Edits to a minibinder against Truepera sp. cytochrome c

Target, cytochrome c from Truepera sp.: MQLLAEEGAVILAAPPPPPPPPAEPGEVAVALPDGSAIYAAQCAACHQPAGQGIPGVFPPLAGHAPELYNVPGGREFLIKTILYGLVGPITIDGVTYNLPMPAFPQLSDAEIAAVLNYTLTAWGNEALLEADFVPLKPQEVTVLRGLELTPTDVHTLRQGLGLE

Starting minibinder: DIEAIVAGMSPREREIFEEKQRLIDEFFDRFLAEKEEEGLSKEEIDVKLFVEYLQERQGERFLTAGDMPLPGNVFTAFMMFLLERIERYRQ

This is the structural model for those sequences.
């Protein structure tokens, strides 16, 4: 597969992207950073140590990150939210959240993959994932980092997921 | 840990964070006075009420630096500072 021939294949729309190709043997052995440590340092202050959030202020991730992941476009939305932030009201289980989430562009692609994989599997979340769950890889973040979205664009994508 | 986040801030980021701390200090006493006058108990006064109060008074300015969104580290430290003020009051 020649990368140069496929540069124009960057996916910009919300439909579910194809899953990444399986990694070659040995490539999967490259360890990601510690996602739980990143969550504690960057996320837990707002989303709380058990991912429970604060109703009406900070959205829950426990019980809800898998709901995002399981819908078409949700995998990409999770990544885009960390890269670009989110501005605009969202509703989760009848509760409205309208405090902006800031962007964290300084986190590396590997760090973003690691913290999202932690979020998707911690606090009982792993049991809510569909059986064909594939952990996020840094290259998925790399592809999405080039899009230059605004936090309002990310909100539009959220609303297009059909969860509300 | 708020101290760790503040230690990693640039001089500009620290300046913004200190401005947001002063915002909280200015509005927190007013907020408490208004809610106590409305008859709310210490247990009924929480972070959601204070965030709503700030959004009503400041709109988007509460979470921006000039016309720009707060950097993630500044936002996180600011929210930690806000949460600690509510927590201390409720104890």
């Amino acid at each position: 597969m020649q990368l140069l021939a496929e540069e124009g294949a960057v996916i910009l729309a919300a439909p579910p992207p194809p899953p990444p190709p399986p990694a070659e043997p040995g490539e999967v052995a490259v360890a990601l950073p510690d996602g739980s440590a990143i969550y504690a340092a960057q996320c837990a202050a707002c989303h709380q140590p058990a991912g429970q959030g604060i109703p009406g202020v900070f959205p829950p991730l426990a019980g809800h990150a898998p709901e995002l992941y399981n819908v078409p476009g949700g995998r990409e939305f999770l990544i885009k939210t960390i890269l670009y932030g989110l501005v605009g009201p969202i509703t989760i289980d009848g509760v409205t959240y309208n405090l902006p989430m800031p962007a964290f562009p300084q986190l590396s692609d590997a760090e973003i993959a690691a913290v999202l994989n932690y979020t998707l599997t911690a606090w009982g979340n792993e049991a809510l994932l569909e059986a064909d769950f594939v952990p996020l890889k840094p290259q998925e973040v790399t592809v999405l980092r080039g899009l230059e979205l605004t936090p309002t664009d990310v909100h539009t994508l959220r609303q297009g997921l059909g969860l509300e | 840990d708020i101290e760790a986040i503040v230690a990693g801030m640039s001089p500009r980021e620290r300046e913004i964070f200190e401005e947001k701390q002063r915002l909280i200090d200015e509005f927190f006493d007013r907020f408490l006075a208004e809610k106590e006058e409305e008859g709310l108990s210490k247990e009924e006064i929480d972070v959601k009420l204070f965030v709503e109060y700030l959004q009503e008074r400041q709109g988007e300015r509460f979470l921006t630096a000039g016309d720009m969104p707060l950097p993630g580290n500044v936002f996180t430290a600011f929210m930690m500072f806000l949460l600690e003020r509510i927590e201390r009051y409720r104890q």

All structures and binding effects were computed rather than measured.

The first mutant combined I5R, M79I and L83F. Binder I5 had grazed target A41, while on helix 4, M79 had contacted target C46 and F58, and L83 target F58. Its predicted binding outperformed the starting design's, and all three edits were kept. R5 hydrogen-bonded to the A41 backbone, I79 added target A45, and F83 rested on target I54. Binder K48 also gained a hydrogen bond to the target P55 backbone. Both polar and nonpolar contacts may have helped, but no edit could be credited alone.

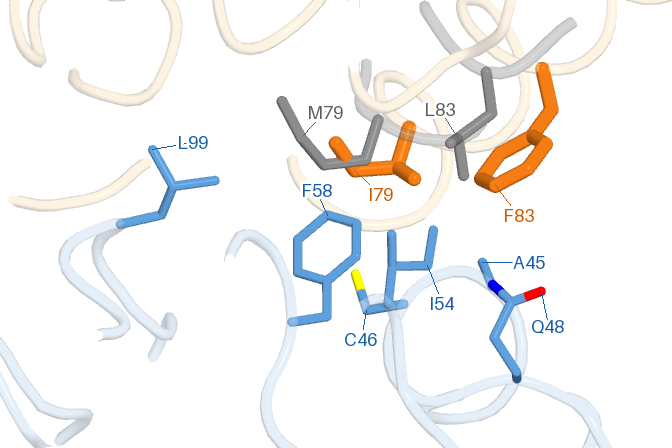
M79I and L83F near target A45, C46, I54 and F58, with old side chains gray, new ones orange and target residues blue. In every panel, a dashed line is a polar contact in that particular model; the text follows the consensus of the predictions, so the two can differ.

The next mutant carried V51H, F75V and I79M. V51 had touched target V57 and L99; F75, target C46, P100 and P102; and I79, target A45, C46 and F58. With these edits, the target was predicted to be held more weakly than by the best design so far. The binder shifted, H51 lost V57, V75 kept only P102, and M79 lost A45, suggesting poorer coverage of this nonpolar surface.

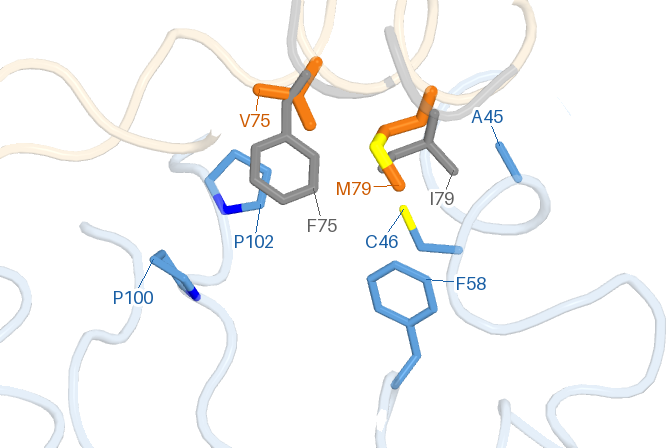
I79M and F75V with target A45, C46, F58, P100 and P102.

F62W, L70M and P71M changed loop residues that had brushed the target: F62 at L99, L70 at P102, and P71 at P102 and A103. Relative to the best design so far, they seemed to strongly disfavor the modelled complex. W62 contacted L99 and M71 reached target P105, but binder K48 lost its hydrogen bond. Removing proline may have loosened the loop.

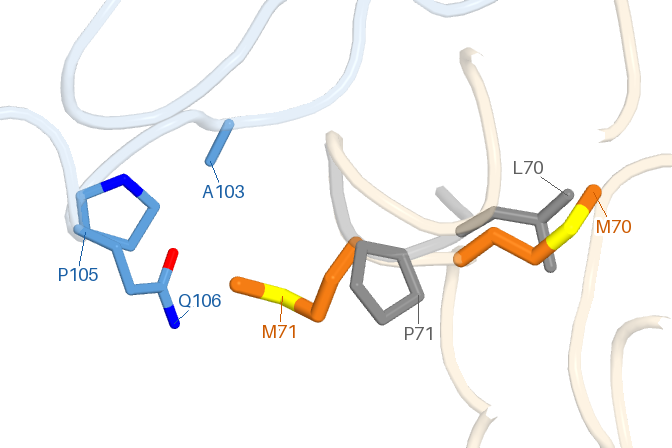
P71M and L70M with target A103, P105 and Q106.

R5Y, K48M and I79M replaced the residues bonded to target A41 and P55 and the isoleucine on target A45, C46 and F58. This mutant performed far worse in prediction than the best design so far. The binder moved, and although Y5 still bonded to A41, M79 lost A45 and M48 retained only target V57. Methionine lacks lysine's hydrogen-bond donor, which plausibly contributed.

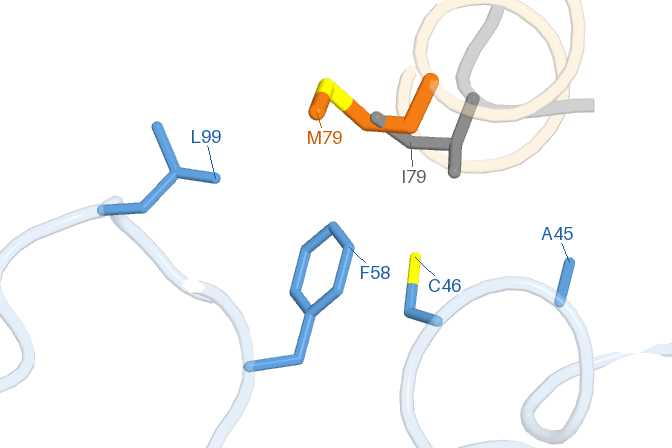
I79M with target A45, C46, F58 and L99.

V51M, T76L and F83S came next. V51 had contacted target V57 and L99, T76 had hydrogen-bonded to the target Q42 backbone, and F83 had covered target I54. Predicted affinity worsened sharply. M51 lost V57, L76 touched Q42 but had no hydroxyl to bond with, and S83 made no lasting contact. Binder K48's bond also disappeared, and these losses probably added up.

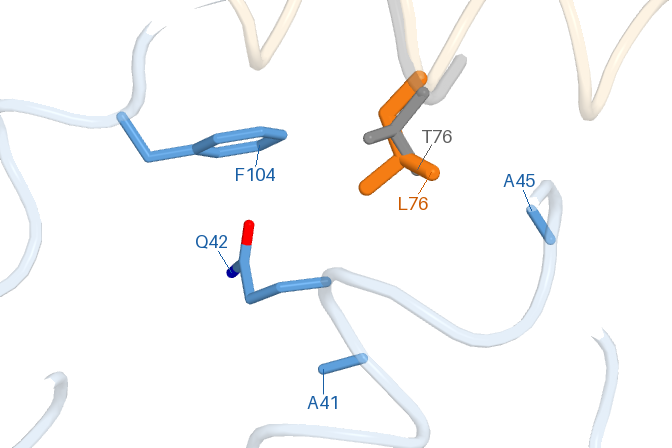
T76L with target A41, Q42, A45 and F104.

E60R, F62W and L70Q altered light loop contacts: E60 with target V87 and N98, F62 with target L99, and L70 with target P102. The mutant's computed binding fell short of the best design so far. R60 grazed target P100, W62 lay against L99, and Q70 still brushed P102. The contacts did not explain the decline.

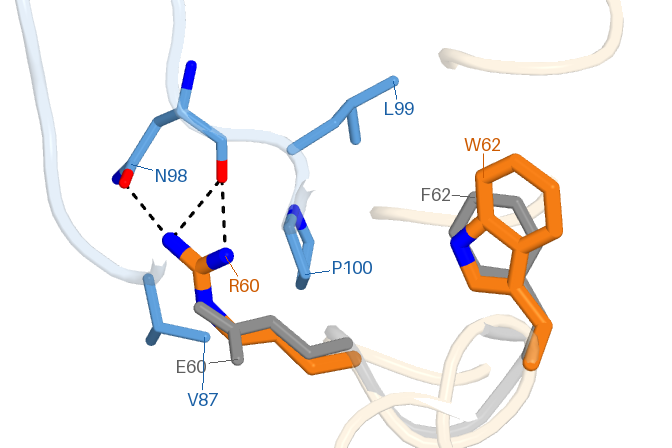
E60R and F62W with target V87, N98, L99 and P100.

F83Y added a hydroxyl to the ring that had rested on target I54. The target was predicted to be held about equally tightly, and the edit was not kept. Y83 exchanged that contact for a hydrogen bond to target Q48, while binder K48 lost target V57. The gain and losses may have cancelled.

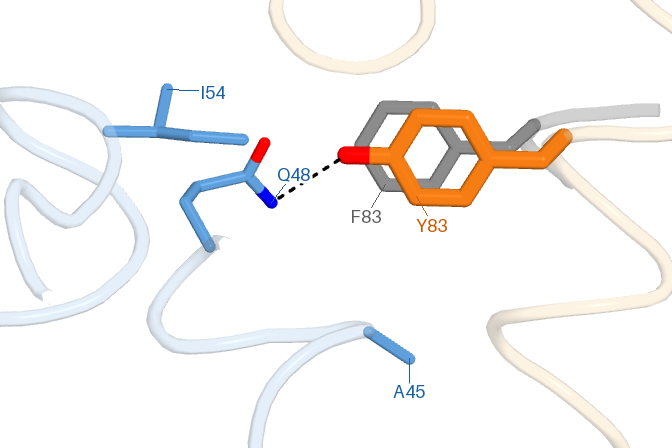
F83Y with target A45, Q48 and I54.

T64Y enlarged a loop residue that had made no consistent target contact. Relative to the best design so far, it was predicted to favor complex formation, and it was carried forward. Y64 lay against target P100. Aromatic rings pair well with proline, so this added contact was the likely source of the gain.

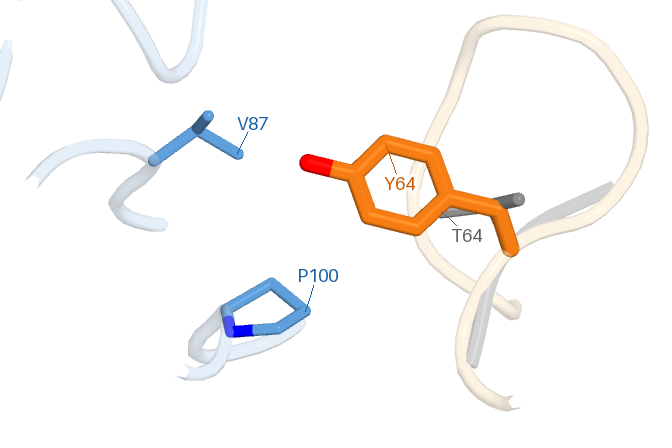
T64Y with target V87 and P100.

E60D, F62V and L70Y were made in this updated design, where E60 skimmed target N98, L99 and P100, F62 pressed on L99, and L70 grazed target P102. The mutant was computed to perform far worse than the best design so far. D60 and V62 fell out of contact, and Y70 only brushed target P102 and A103. The shorter side chains may have weakened the cluster around L99, which binder Q55 also left.

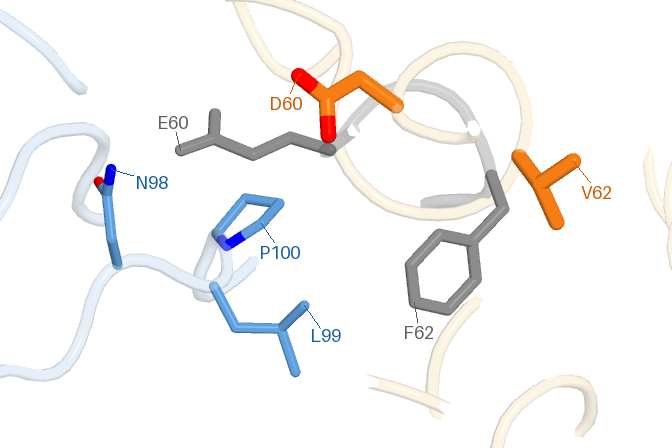
E60D and F62V with target N98, L99 and P100.

P71A, I79L and F83L followed. P71 had grazed target P102 and A103, I79 had contacted target A45, C46 and F58, and F83 now only skimmed target A45, Q48 and I54. Predicted affinity fell steeply. In a shifted pose, A71 made a backbone hydrogen bond with target L12, L79 lost A45, L83 merely brushed it, and binder K48's bond broke. Altered loop stiffness and side-chain branching may both have disturbed the fit.

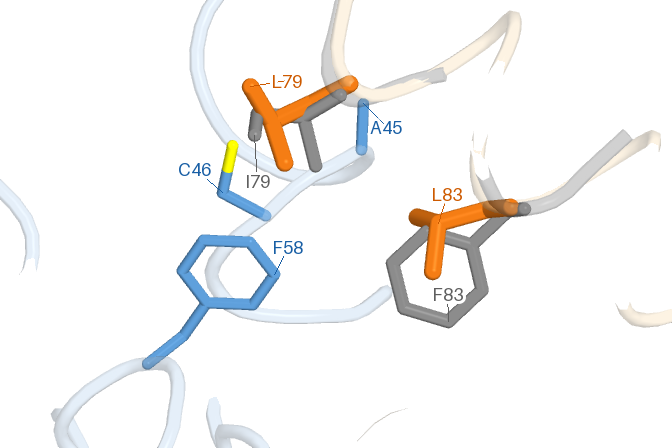
I79L and F83L with target A45, C46 and F58, the old binder superimposed on the new pose.

M80I changed a helix 4 residue that had lightly touched target A45. The mutant's predicted binding paralleled that of the best design so far, and M80 stayed. I80 sat more firmly on A45, perhaps adding little because binder I79 already contacted it.

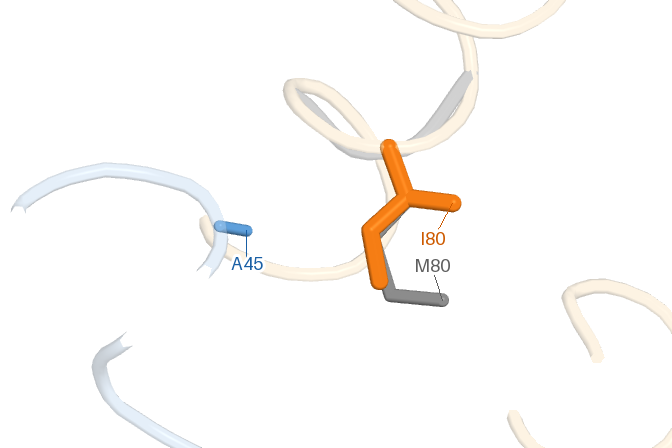
M80I with target A45.

L70Y, F75P and F83Y replaced two residues with only glancing contacts and the F75 ring on target C46, P100 and P102. With these edits, the target was predicted to be held far more weakly. The binder could not be placed reliably, so no new contacts could be assigned. Proline may have distorted helix 4 as well as removing a broad nonpolar contact.

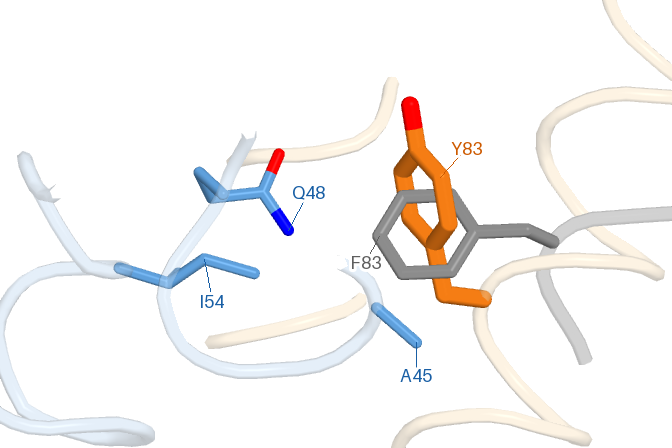
F83Y with target A45, Q48 and I54, the mutant superimposed on the earlier design's pose.

Another mutant carried K48E, L63V and I79V. K48 had touched target I54 and V57 and bonded to P55; L63 had contacted target L99 and P100; and I79, target A45, C46 and F58. The edits seemed to strongly disfavor the modelled complex. V63 kept both partners, but the binder shifted, E48 retained only V57, and V79 lost A45. Glutamate cannot donate lysine's hydrogen bond, and valine probably filled its site less well.

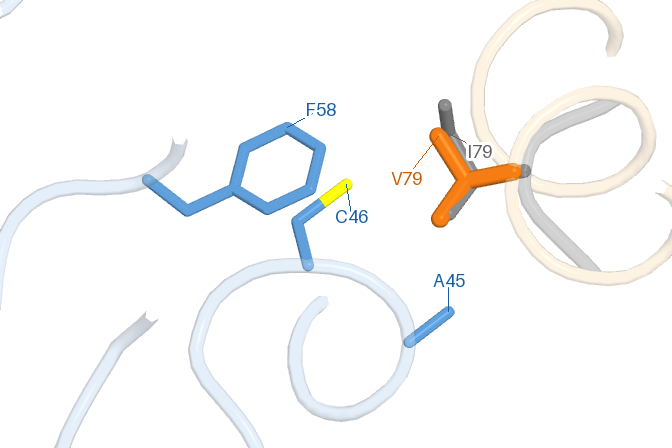
I79V with target A45, C46 and F58.

L70F changed only the loop leucine that had grazed target P102. The mutant performed far worse in prediction than the best design so far. F70 likewise grazed P102, so the contacts offered no explanation. Leucine may instead support the loop's own shape.

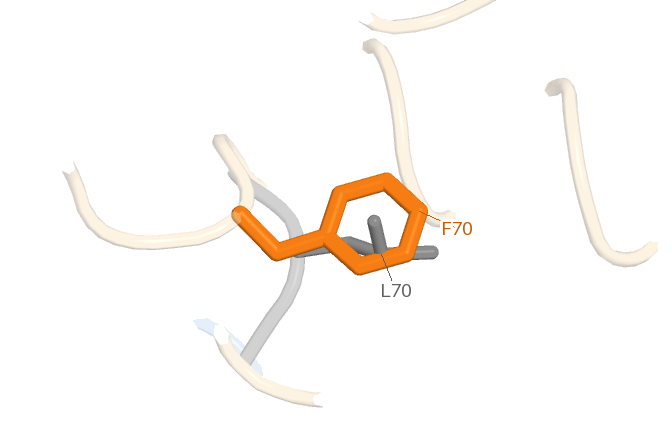
L70F, with no target residue near enough to be drawn.

P71Y replaced the proline that had brushed target P102 and A103. Predicted affinity worsened greatly. Y71 skimmed these and target Q106, while binder K48 lost target I54 and its P55 bond, and binder Y64 left target P100. These distant losses suggested that proline's rigidity helped position the wider interface.

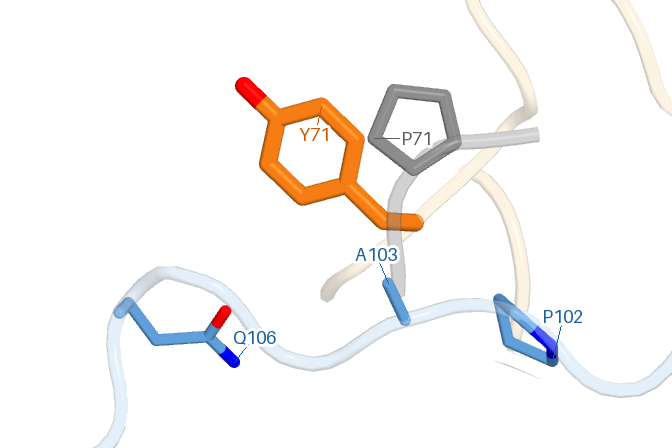
P71Y with target P102, A103 and Q106.

The best design overall carried I5R, T64Y, M79I and L83F, and was predicted to bind far better than the start, with a confidently modelled interface.

Final design: DIEARVAGMSPREREIFEEKQRLIDEFFDRFLAEKEEEGLSKEEIDVKLFVEYLQERQGERFLYAGDMPLPGNVFTAFIMFLFERIERYRQ

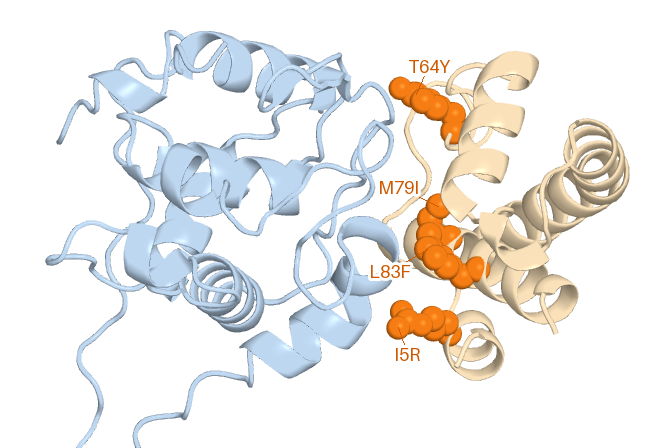
The final complex, with the target pale blue, the binder pale orange and side chains that differ from the start as orange spheres.

The predictions favored broad nonpolar coverage of two target patches. Target A45, C46 and F58 suited isoleucine at binder position 79; methionine, leucine and valine all missed A45, though each was compared alongside other edits. Target L99, P100 and P102 suited large hydrophobic or aromatic side chains, supplied by binder F62, L63, Y64 and F75, with the benefit of Y64 shown in isolation. Around these patches, the favored designs used binder R5, K48 and T76 as hydrogen-bond donors to the backbone of target A41, P55 and Q42, respectively. Binder position 83 accepted phenylalanine or tyrosine, and position 80 methionine or isoleucine. The predictions argued against combinations that shrank the central hydrophobic residues or removed the donors at 48 and 76, and against replacing binder L70 or P71, despite their slight contact with the target.